# Tuning a minibinder against a bacterial calpastatin

The target is a protein from Pseudomonadota annotated as calpastatin, possibly a single domain of it.

Target sequence: MSAGPGLDRFVAAQANGVYEGALAELTFGHKVRHWMWFIFPQLRGLGHSEKAQFYGLDGVAEAAACLAHPLLGPRLVACTAAIATHAGVGPVFVLGEIDALKLRSCLTLFAAVPGAPSGITATLARLYTNGPDPATLLRLAAPRSGDN

The binder is a 79-residue design with three helices and an acidic N-terminal tail.

Starting design: DEDDDEDEEEDELSYYKALLSMIKFYREKSKKPKSKIERKYAKKLKKYFDKIEKGEDIEENYKKILEIGAEQAKDLEKQ

Structure prediction before any mutation:
Amino acid sequence: MSAGPGLDRFVAAQANGVYEGALAELTFGHKVRHWMWFIFPQLRGLGHSEKAQFYGLDGVAEAAACLAHPLLGPRLVACTAAIATHAGVGPVFVLGEIDALKLRSCLTLFAAVPGAPSGITATLARLYTNGPDPATLLRLAAPRSGDN
Amino acid sequence: DEDDDEDEEEDELSYYKALLSMIKFYREKSKKPKSKIERKYAKKLKKYFDKIEKGEDIEENYKKILEIGAEQAKDLEKQ
């Protein structure tokens, strides 16, 4: 069982039926409530808001920890599969313009994990024909100042 | 700007409009169900969707459709 020090924040955010609600809305094909930051986490530093910083992931290692997590990994895969069924209308219809950008960033980060589930890489390619999120790729390629 | 809706407030009108949009999309998609699973869940959801569209017990019926939708997602995973 692997749980990084900050992953409990996602478990807490998804508790009390929140994950099931997000999964249902994705299955229905239209987002209603606000759950993007913790259902589809992104690399820290892309957004500047308090939520963007709080739910941001530090890099590929933390994304890998999410995928290995016995609760969070399967949930990310299930939510990704659910939205993939709506490729015909596209992610902007399902999520709105801003949240469709958040999903692109999320899938780009998780696709960079060695051995990433094929559903993540396939859904990224299917939903975003212009390719992965360049801002995420740029930050993953850059030396981190905290690595000193 | 990717952070513009970070402070978006959930007001009751925006929430209800989003909910009605979801119901409209699902009903249109379900007019020609492609599987037994889709037909099953369209039948289960109908009465709760009807109540929401009438403005009756919106939050309670919303919670019910989310429970049913999560069930649908699990059944679809098994196909």

The site centers on the target's helix from Glu20 to Phe28 and the following loop, which includes His30, Val32, Arg33, His34 and Trp37. The target's Val89, Phe93, Asp99 and Lys102 lie nearby. The binder meets this surface mainly with its first helix, third helix and tail. Every structure and binding change here is computed by a model, not measured.

## D1S, D5N and Y15F

The predicted effect of D1S, D5N and Y15F on binding is positive. In the tail, Ser1 loses the faint contact Asp1 had with the target's Ile98. Asp5 paired with the target's Lys102 but sat near the like-charged Asp99, whereas Asn5 makes a backbone hydrogen bond to the target's His34. The binder's Asp4 takes over both the salt bridge and the repulsion.

On the first helix, Phe15 lies against the target's Val32 and Arg33 just as Tyr15 did. No replacement can be credited individually, and all three carry forward as the running best.

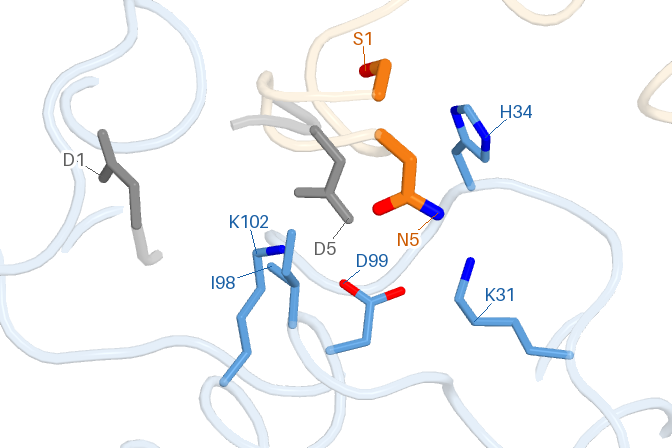
D5N and D1S near the target's His34, Ile98, Asp99 and Lys102, with old side chains gray, new ones orange and target residues blue. Only one of the repeated predictions is pictured each time, with dashes for its possible hydrogen bonds; the text counts only contacts that most of the models share.

## A73G

The modelled grip of the A73G mutant on the target loosens. Ala73, on the third helix, rests against the target's Leu23 and Thr27, which glycine hardly reaches. The tail also shifts, losing its Asp4 salt bridge and Asn5 hydrogen bond. The alanine methyl probably fills a useful space while favoring the helix, and it stays.

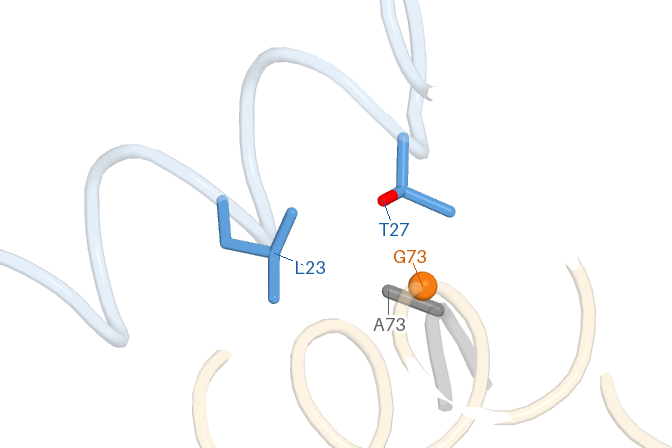
A73G beside the target's Leu23 and Thr27.

## M22R

With M22R, the binder is expected to bind much less tightly. Met22, on the first helix, nestles among the target's Phe28, His30 and Val32. Arginine gains a hydrogen bond to the backbone of the target's Phe93 but abandons Phe28, and the binder's Ala18 loses the target's Val32. A long, charged side chain seems a poor fit for this largely nonpolar spot, so methionine remains.

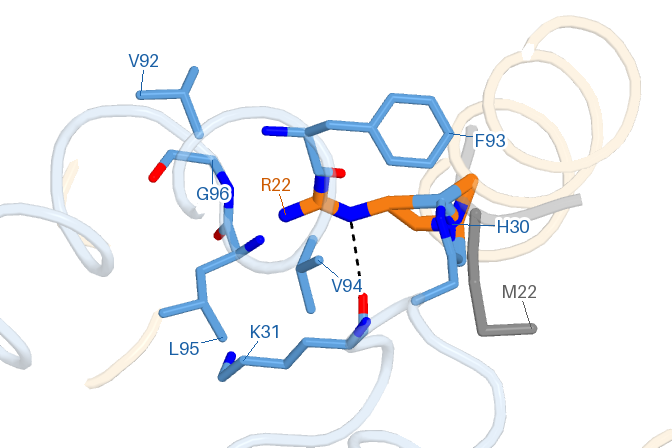
M22R near the target's His30, Lys31 and Phe93, with the old binder laid onto the new pose.

## S21K

Mutant S21K behaves as an improved binder in the model. Ser21, on the first helix, only grazes the target's His30, while lysine settles against it, likely using its long hydrocarbon stem. The neighboring Met22 also gains contact with the target's Glu25. S21K joins the running best.

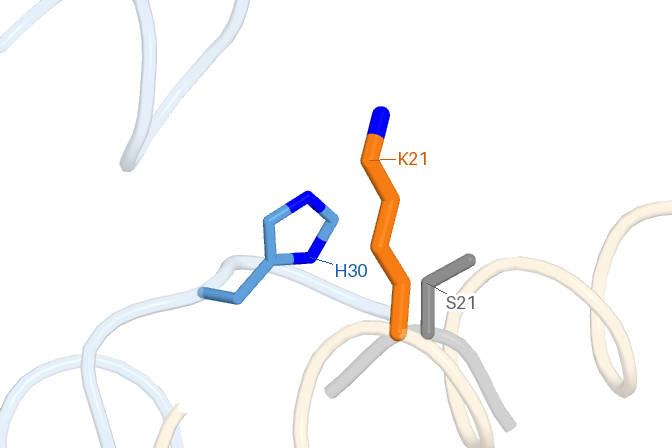
S21K beside the target's His30.

## A18G

What A18G does to predicted binding, relative to the running best, is reduce it. Ala18 presses its methyl against the target's Val32, and glycine leaves only glancing contact with Val32 and His30. Lost packing and a more flexible first helix could both contribute. Alanine is kept.

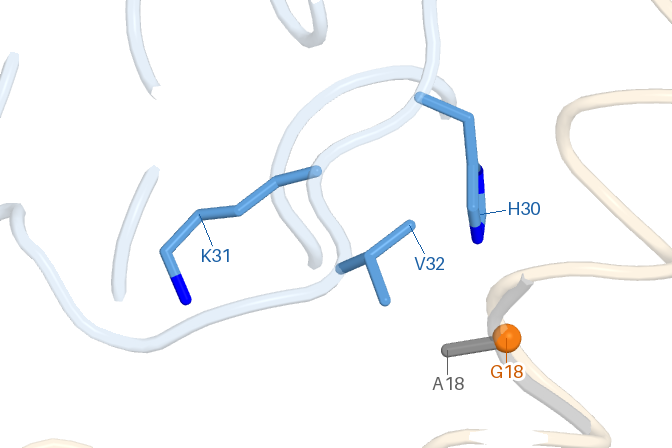
A18G near the target's His30, Lys31 and Val32.

## I65S

In the I65S mutant, the computed bond with the target is about as strong as in the running best. Ile65, on the third helix, leans on the target's Phe28, which serine scarcely touches. The binder's Phe49 now contacts that ring and may compensate. The running best keeps isoleucine.

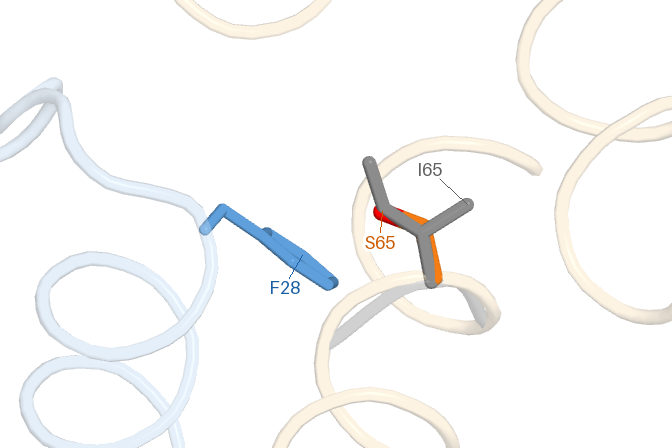
I65S beside the target's Phe28.

## D4E

The predicted effect of D4E is neutral. In the tail, Asp4 touches the target's Trp37 and pairs with Lys102, but also sits near the target's Asp99. Glu4 holds no steady contact. Losing an attraction and a repulsion together may roughly cancel out, and the replacement is not adopted.

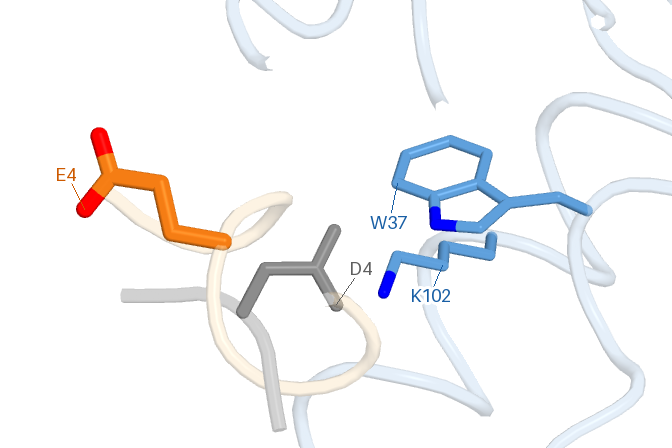
D4E near the target's Trp37 and Lys102.

## L66M

The modelled grip of L66M neither tightens nor loosens. Leu66, on the third helix, covers the target's Gly21 and Ala24, small residues that leave room for a larger partner. Methionine keeps these contacts and also reaches the target's Glu25 and Phe28. The added reach brings no clear benefit, so leucine stays.

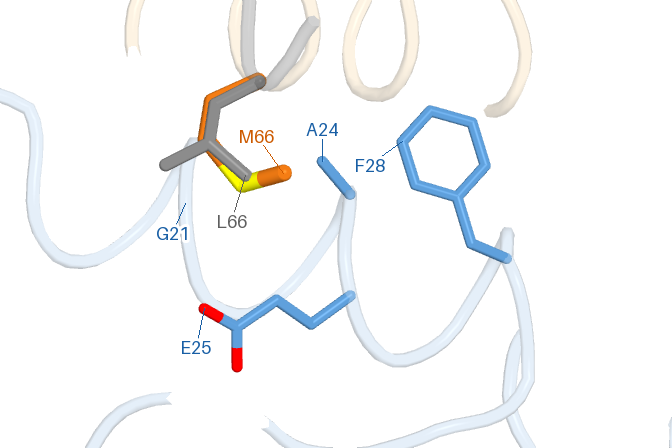
L66M among the target's Gly21, Ala24, Glu25 and Phe28.

## E2D, S14V and I65S

With E2D, S14V and I65S, the binder is expected to bind about as tightly as the running best. Binder positions 2 and 14 have no steady target contact before or after. Ser65 again withdraws from the target's Phe28 as the binder's Phe49 steps in. The tail loses hydrogen bonds to the target's His34, Trp35 and Met36, suggesting that these bonds are not essential. None of the replacements is kept.

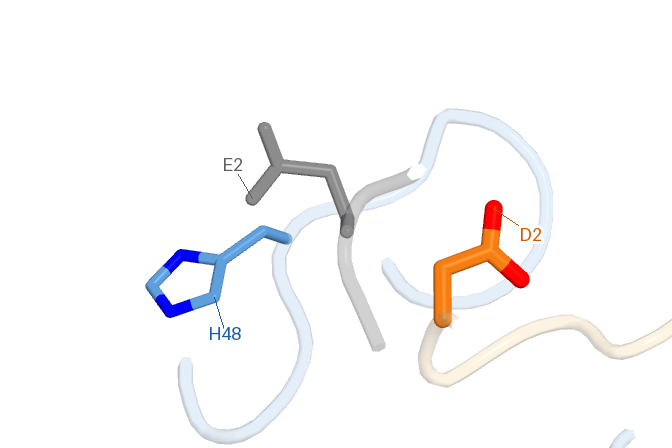
E2D near the target's His48.

## Y62W

Mutant Y62W behaves as a compromised binder in the model. Tyr62, on the third helix, hydrogen-bonds to the target's Glu25 and lies against Arg33. Tryptophan touches both, plus the target's Val32, but makes no such bond. Nearby, the binder's Met22, Ile65 and Ala70 lose contact with the target's Glu25, Phe28 and Glu20, respectively. The missing hydroxyl and bulkier ring are plausible causes, and tyrosine remains.

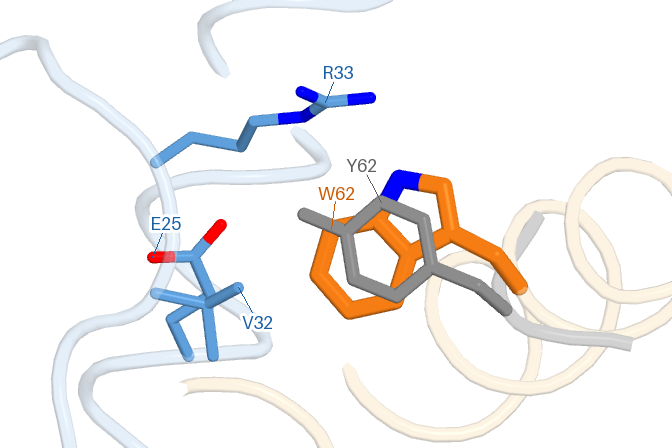
Y62W among the target's Glu25, Val32 and Arg33.

## E8L

E8L does essentially nothing to predicted binding. The tail's Glu8 hydrogen-bonds to the target's His34 through the backbone, and leucine does the same, as it can without help from its side chain. The running best is unchanged.

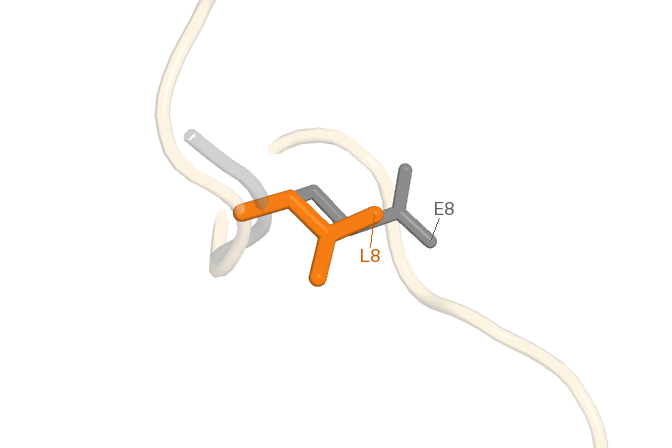
E8L, with no target residue close enough to be drawn.

## L19P, Y26F and Q72L

With L19P, Y26F and Q72L, the computed bond with the target is far weaker than in the running best. Beforehand, the binder's Leu19 brushes the target's Val32, Tyr26 meets Phe28, and Gln72 meets Thr27. The model cannot place the mutant reliably, so its new contacts are unknown. Proline within the first helix is a natural suspect because it disrupts helical hydrogen bonding, but the other replacements may contribute. All are dropped.

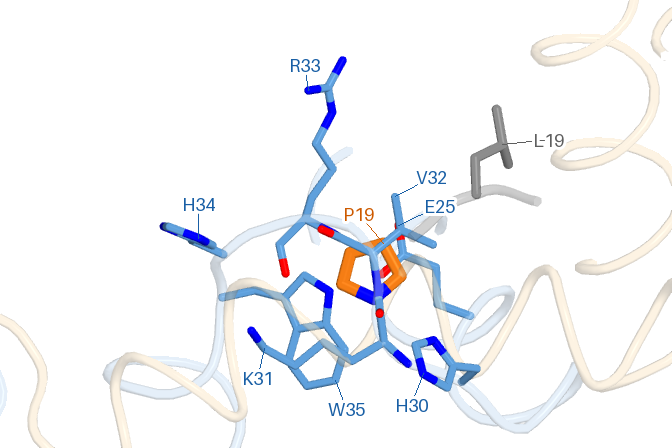
L19P near the target's His30, Val32 and Arg33, with the mutant laid onto the earlier design's pose.

## E2D, F25A and L66V

The combined effect of E2D, F25A and L66V on predicted binding is neutral. The binder's Phe25, on the first helix, spans the target's Phe28, Gly29, Val89 and Phe93, while alanine retains only Phe93. Val66 keeps the target's Gly21 and Ala24 and adds Glu20, and the binder's Leu19 settles onto the target's Val32. Position 2 stays out of steady contact.

The new contacts might offset the missing ring, or the ring may matter less than it appears. Nothing carries forward.

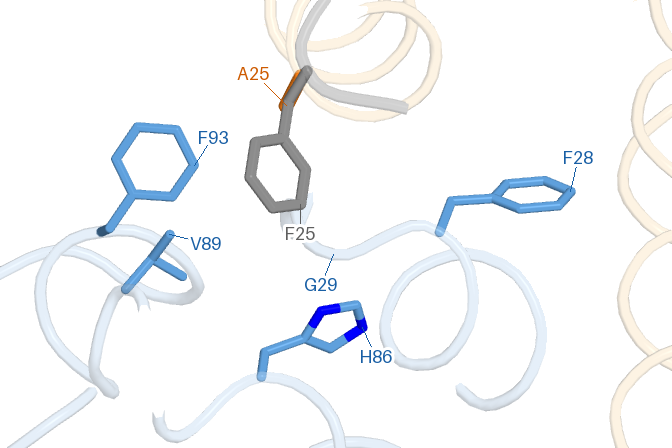
F25A among the target's Phe28, Gly29, His86, Val89 and Phe93.

## E8L, F25R and Y26H

With E8L, F25R and Y26H, the modelled grip loosens. The binder's Arg25 keeps the target's Gly29, Val89 and Phe93 and hydrogen-bonds to His86, but loses Phe28. The binder's His26 still meets that ring, as tyrosine did, while Leu8 loses its bond to the target's His34.

E8L alone is neutral, and alanine at position 25 is tolerated in combination without touching Phe28. That points tentatively to arginine's charge beside nonpolar residues, or to the loss of Tyr26. The mutant is set aside.

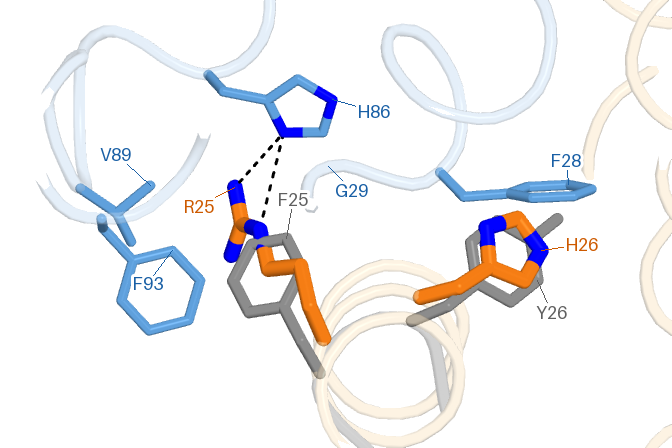
F25R and Y26H near the target's Phe28, His86, Val89 and Phe93.

## E8H

With E8H, the binder is expected to bind about as tightly as before. Like glutamate, histidine preserves the backbone hydrogen bond to the target's His34, further evidence that this tail side chain matters little. Glu8 stays.

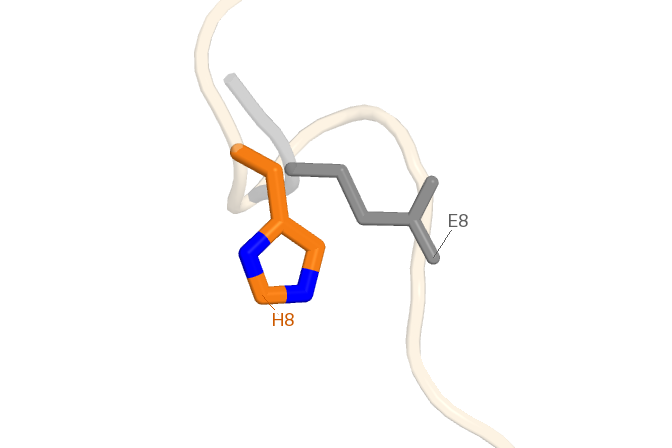
E8H, with no target residue near enough to appear.

## D4E, A18G and Y26F

The mutant carrying D4E, A18G and Y26F behaves as a severely compromised binder in the model. This time the binder's Glu4 keeps the target's Trp37 and Lys102 while avoiding Asp99. Gly18 again loses firm contact with the target's Val32, and Phe26 meets the target's Phe28 as tyrosine did.

The drop exceeds that of A18G alone, and the contacts do not explain why. Since D4E alone is neutral, Y26F or an interplay among the replacements may be responsible. None is kept.

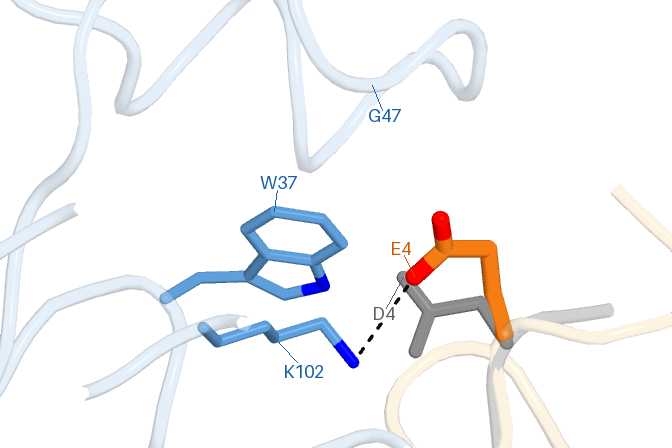
D4E near the target's Trp37, Gly47 and Lys102.

## The resulting design

The best design overall carries D1S, D5N, Y15F and S21K. It is predicted to bind far better than the starting design, and the model is confident in its interface.

Final sequence: SEDDNEDEEEDELSFYKALLKMIKFYREKSKKPKSKIERKYAKKLKKYFDKIEKGEDIEENYKKILEIGAEQAKDLEKQ

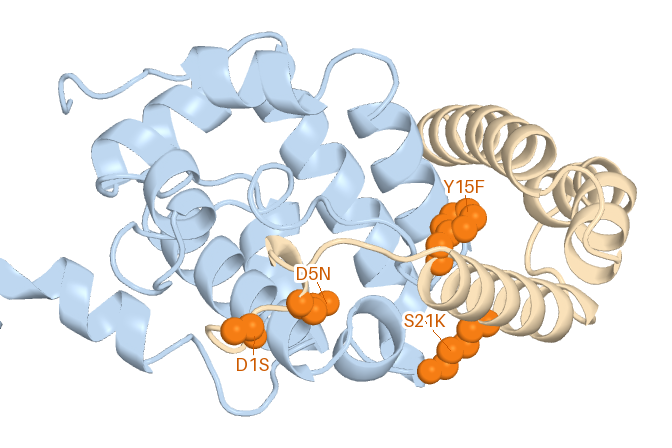
The final complex, with the target pale blue, the binder pale orange and side chains that differ from the start as orange spheres.

## What this target wants

The predictions favor close packing along the target's Leu23 to Val32 stretch. On the binder, that means methionine at position 22 against the target's Phe28 and Val32, alanine at 18 and 73, and lysine at 21 to reach the target's His30. Tyrosine is preferred at 62, where it bonds to the target's Glu25. Tyr26 also looks worth keeping: every mutant that replaces it fares worse, though none tests it alone.

The model is more relaxed about binder positions 4, 8, 65 and 66, and accepts alanine at 25 in combination. It favors Ser1, Asn5 and Phe15 as a group. It argues against glycine at 18 or 73, arginine at 22 and tryptophan at 62, and less directly against proline at 19 and arginine at 25.